The target is an antibiotic biosynthesis monooxygenase family protein from Micrococcales, or possibly one domain of it. Its site combines a helical stretch from L60 to G81, a loop carrying L84 and P88, and a strand bearing V90. These hydrophobic residues lie among acidic ones, including E61, E65 and E87.

Target sequence: MSVLEVAQLTIRDGNQSAFEADFANAHRYVQEAEGHLSSELRKSTDTDTNYVFLVEWQRLEDHIEVFAASPEFAAFQSVIGPHLAGEPSVEHYEKI

Starting binder: SRRRFRRLLRKQIRFLKRAAKKASGDDKRFLRTVIRVLKQQLKASYNPNGYFLGYYFKLLEIMVARHKNPKVKRMVSKILRKLRKAR

The binder is an 87-residue minibinder that meets the site mainly through its third helix. Each round makes replacements in the incumbent, the best design so far. All structures and binding effects here come from computation, not experiment.

## Round 1

G54S with R66L sharply decreases predicted affinity. Binder R66 pairs with the target's E61 and rests on L60, whereas leucine has no charge and only grazes L60 and I64. S54 presses against the target's E87. The lost salt bridge is a plausible cause, though serine may contribute.

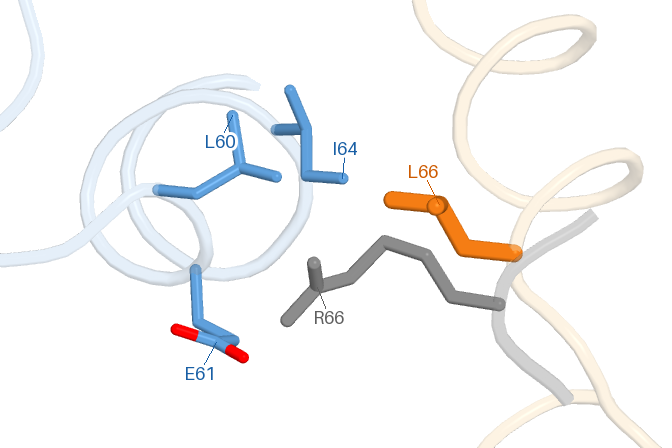
R66L beside target L60, E61 and I64, with the old side chain gray, the new one orange and target residues blue. These views use one predicted model apiece and draw its polar contacts as dashes; the text counts only contacts that most of the models share.

## Round 2

R6I and Y51V are computed to be favorable, giving a new incumbent. Position 6 makes no lasting contact either way. The tyrosine lies along the target's loop from L84 to E87, while valine touches just L84 and G86. Binder K58 gains a hydrogen bond to the target's V90 backbone, so the smaller residue may let the helix settle differently.

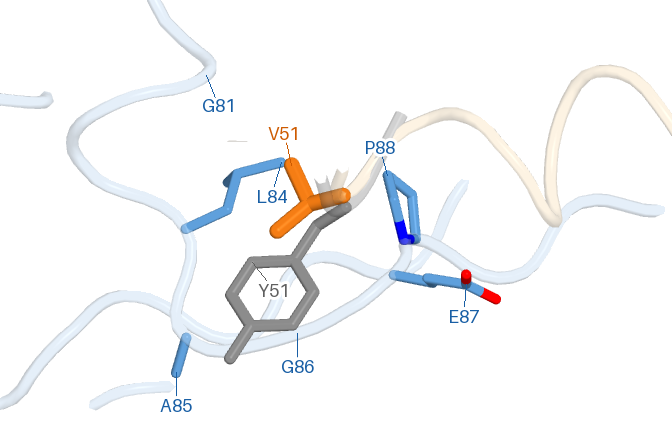
Y51V near target L84, A85, G86 and E87.

## Round 3

Predicted affinity increases with F5L, Q40A and N49Q, and all are carried forward. A40 still touches the target's A69 but gives up glutamine's hydrogen bond to its backbone. Q49 reaches the target's P82, position 5 stays off the interface, and binder K58 loses its backbone bond. These contacts do not clearly explain the gain.

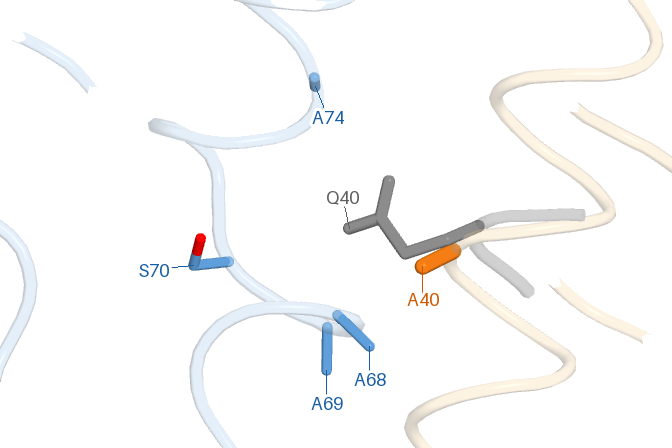
Q40A near target A68 and A69.

## Round 4

V51D, F52L and M63Y are computed to be strongly unfavorable. Binder F52 spans the target's F73, Q77, I80, L84 and P88, but leucine reaches only Q77. D51 bonds to the target's E87 backbone while abandoning L84, and Y63 keeps methionine's partners. Losing hydrophobic cover probably outweighs the new bond.

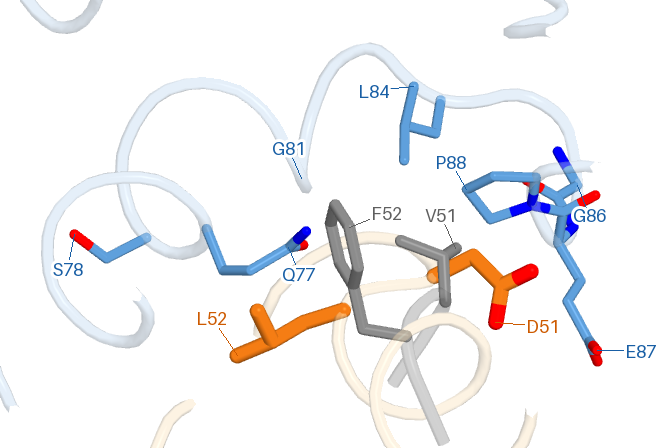
F52L and V51D near target Q77, L84, G86 and E87.

## Round 5

With F52I, Y55R and Y56Q, predicted affinity decreases steeply. I52 scarcely reaches the target. R55 forms a salt bridge with the target's E5 but leaves H63, F73 and V90, and Q56 trades a hydrogen bond with Q77 for one with the A68 backbone. Polar gains apparently cannot repay the lost aromatic packing.

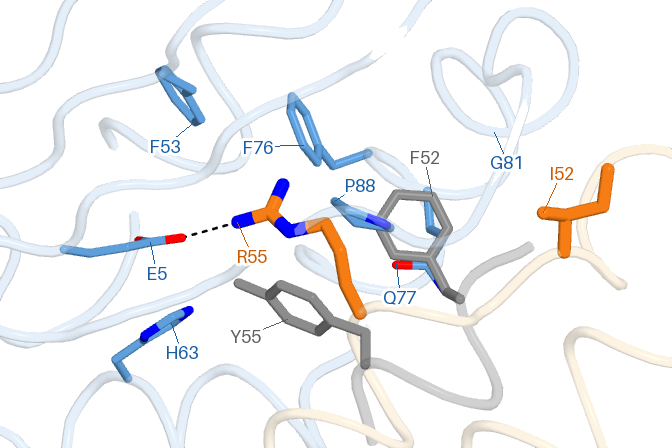
Y55R and F52I near target E5, H63, Q77 and P88.

## Round 6

R10K, V51I and Y55V leave predicted affinity about level, so the incumbent stands. Position 10 is off the interface. V55 touches the target's E87 and P88, without tyrosine's hydrogen bonds to E5 and H63. I51 moves to the target's A74 and Q77 while binder F52 shifts toward the loop, suggesting a different but comparable seating.

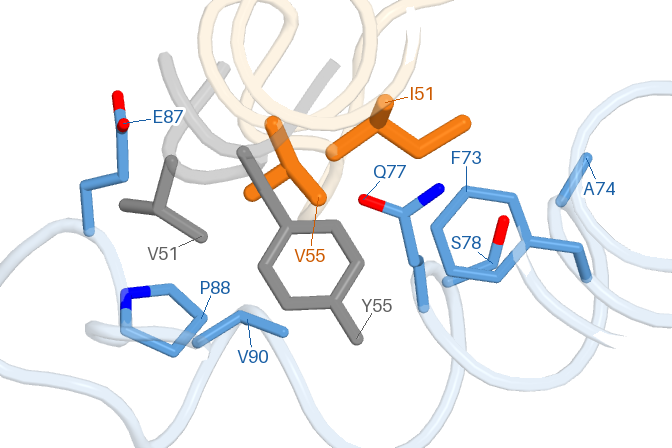
Y55V and V51I near target A74, Q77, E87 and P88.

## Round 7

The combination of Q12E, Y55E and K73R is computed to be unfavorable. Only position 55 contacts the target, and glutamate there brings a negative charge close to the target's E5. Binder F52 also slips off the target's F73 and I80. Repulsion and poorer packing are both likely contributors.

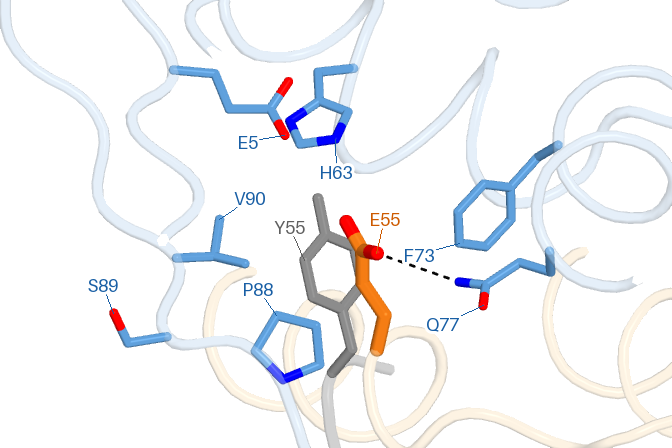
Y55E near target E5, H63 and F73.

## Round 8

R36Q, L53K and R66T greatly decrease predicted affinity, and no reliable bound arrangement emerges. In the incumbent, binder R36 and L53 only brush the target, while R66 pairs with its E61. Threonine cannot supply that salt bridge, but the new contacts are too uncertain to assign blame.

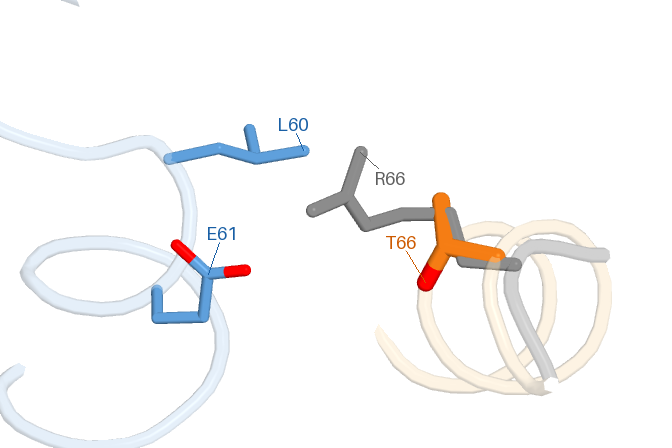
R66T with target L60 and E61.

## Round 9

K39E, P48G and Y55V increase predicted affinity, and this design becomes the incumbent. Positions 39 and 48 have no persistent contacts. V55 sits on the target's P88 and V90, binder F52 adds G81 to its partners, and K58 regains its bond to the V90 backbone. A compact side chain seems to suit this spot, but Y55V brought no net gain in round 6, so its companions may matter.

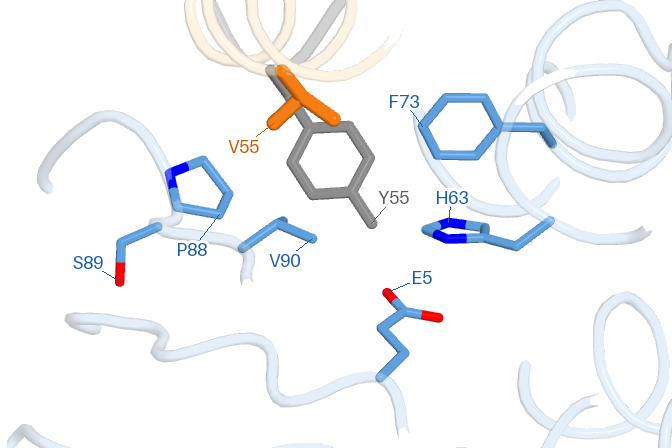
Y55V near target F73, P88 and V90.

## Round 10

Predicted affinity decreases with K21R, A44S and M63R. Position 21 is away from the target and position 44 only skims it. R63 keeps methionine's contacts with the target's I64 and E65 and adds a salt bridge to E65, so the contacts do not explain the loss. Perhaps a charge is costly to bury beside I64.

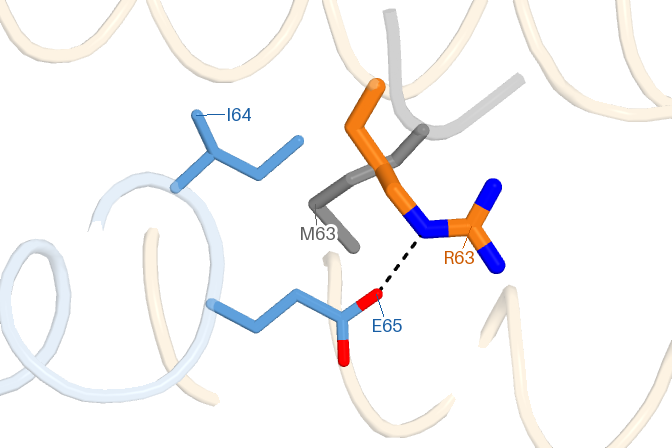
M63R against target I64 and E65.

## Round 11

K43E and V51A are computed to be roughly neutral and are not kept. Position 43 makes no steady contact. A51 holds the target's L84 but lets go of G86, and binder F52 loses P88, at little apparent cost.

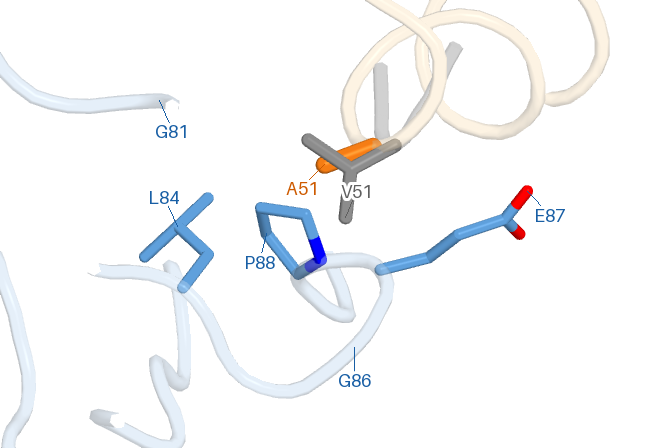
V51A near target L84, G86 and P88.

## Round 12

Pairing Q49N with V51A barely moves predicted affinity, and the incumbent stays. Q49 lies on the target's Q77, whereas asparagine bonds to the G81 backbone and touches P82. A51 again keeps only L84. This edge of the interface appears tolerant.

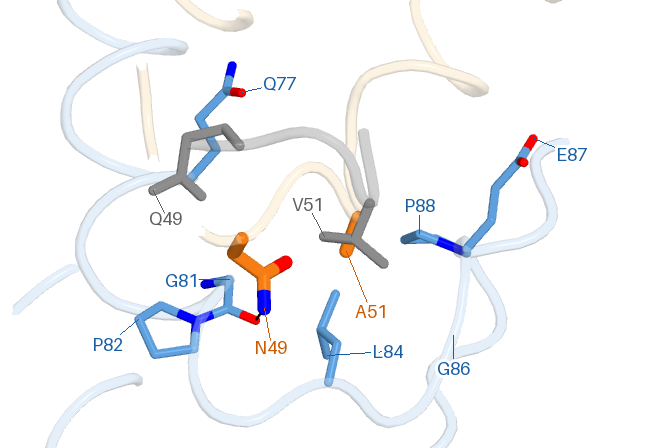
V51A and Q49N near target Q77, G81, P82 and L84.

## Round 13

M63Q, R66I and R87K together are computed to be unfavorable. Q63 retains methionine's partners and adds a bond to the target's I64 backbone, while binder K87 preserves the salt bridge with the target's E87. The clearest loss is at 66, where isoleucine cannot pair with the target's E61 and hardly reaches L60.

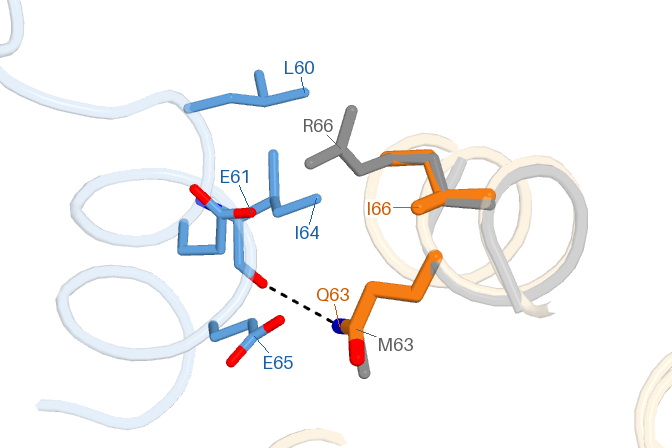
M63Q and R66I near target L60, E61, I64 and E65.

## Round 14

R36E, Y56F and R66E bring a large decrease in predicted affinity. E66 replaces a salt bridge with likely repulsion from the target's E61 and E65. F56 stays on the target's F73 and reaches A68, but lacks the hydroxyl that bonded to Q77. Position 36 remains marginal.

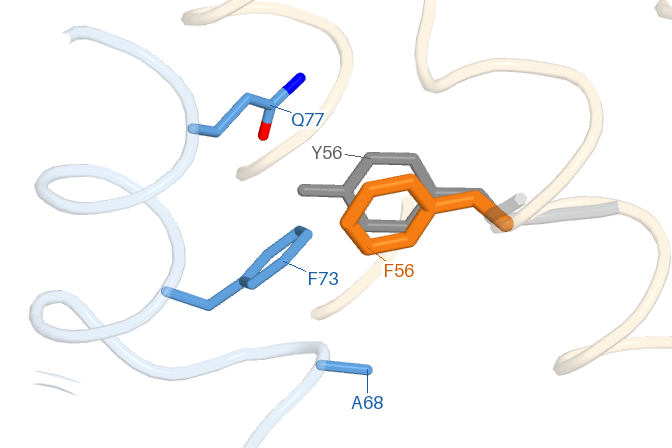
Y56F near target A68, F73 and Q77.

## Round 15

For R36Q, V55I and K58E, the computed effect is highly unfavorable. Position 36 changes little, I55 adds the target's F73, and E58 keeps the bond to the V90 backbone, though binder L59 loses the target's H63. That hardly explains so large a drop. I suspect the added negative charge on an acidic surface, although isoleucine's bulk could also matter.

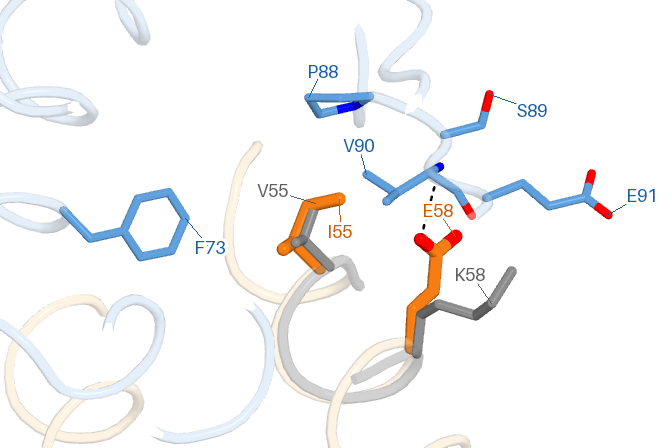
V55I and K58E near target F73, P88, V90 and E91.

## Round 16

Predicted affinity is essentially unchanged by Q49L and V51I, which are not adopted. L49 extends from the target's Q77 to S78, and I51 covers L84 and G86 as valine does. Binder F52 loses the target's F73, which may offset any benefit.

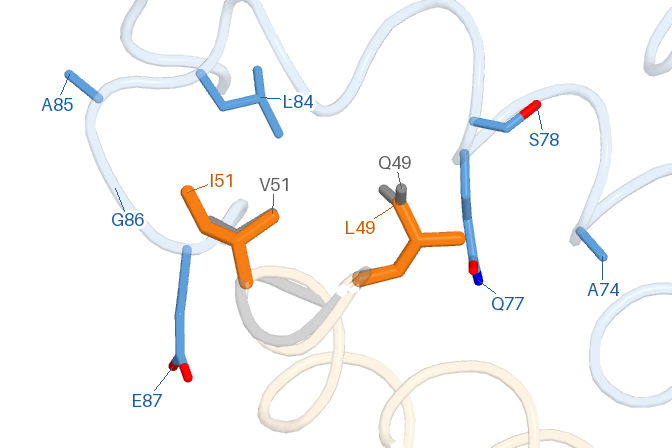
V51I and Q49L near target Q77, S78, L84 and G86.

## Round 17

G54E, Y56F and K58E decrease predicted affinity substantially. The backbone of binder G54 bonds to the target's E87, whereas glutamate sets a like charge against it. F56 loses steady contact with the target's F73 and Q77, although E58 keeps its backbone bond. Repulsion may be unseating the helix.

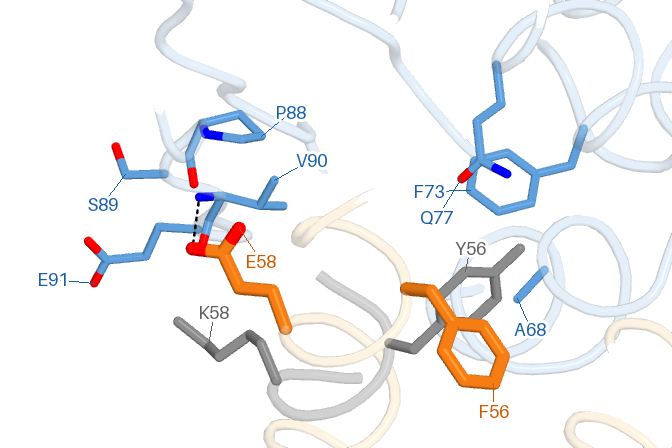
K58E and Y56F near target F73, Q77, V90 and E91.

## What the target wants

The best design is the incumbent from round 9, carrying F5L, R6I, K39E, Q40A, P48G, N49Q, Y51V and Y55V. Its modelled interface is confident, and its predicted affinity is far above that of the start.

Final binder: SRRRLIRLLRKQIRFLKRAAKKASGDDKRFLRTVIRVLEAQLKASYNGQGVFLGVYFKLLEIMVARHKNPKVKRMVSKILRKLRKAR

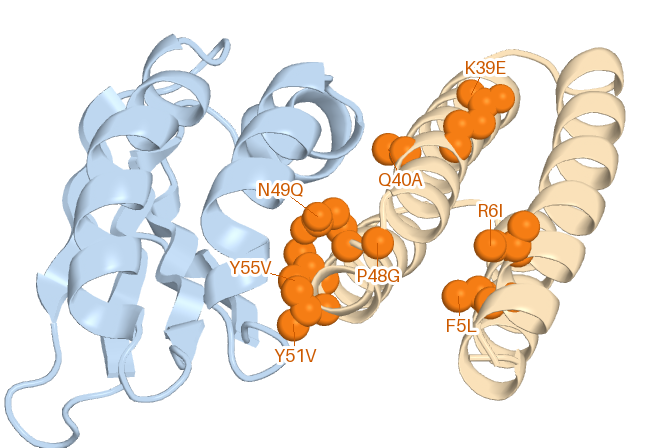
The final complex, with the target pale blue, the binder pale orange and side chains that differ from the start as orange spheres.

Because replacements came in groups, individual preferences are inferences. The predictions favor a hydrophobic face on the binder's third helix: phenylalanine at 52 across the target's F73, I80, L84 and P88, tyrosine at 56 bonding to Q77, and compact valine at 55 on P88 and V90. Binder L59, I62 and M63 extend this face over the target's I64, though only 63 was varied.

Around it, they favor glycine at 54 beside the target's E87 and positive charge at the margins: R66 for the target's E61, K58 near V90, and a basic residue at 87 for E87. Position 49 is permissive, and 51 accepts alanine, valine or isoleucine. The predictions argue against shrinking F52, removing R66 or the Y56 hydroxyl, making 63 more polar, or placing acidic side chains at 51, 54, 55, 58 or 66.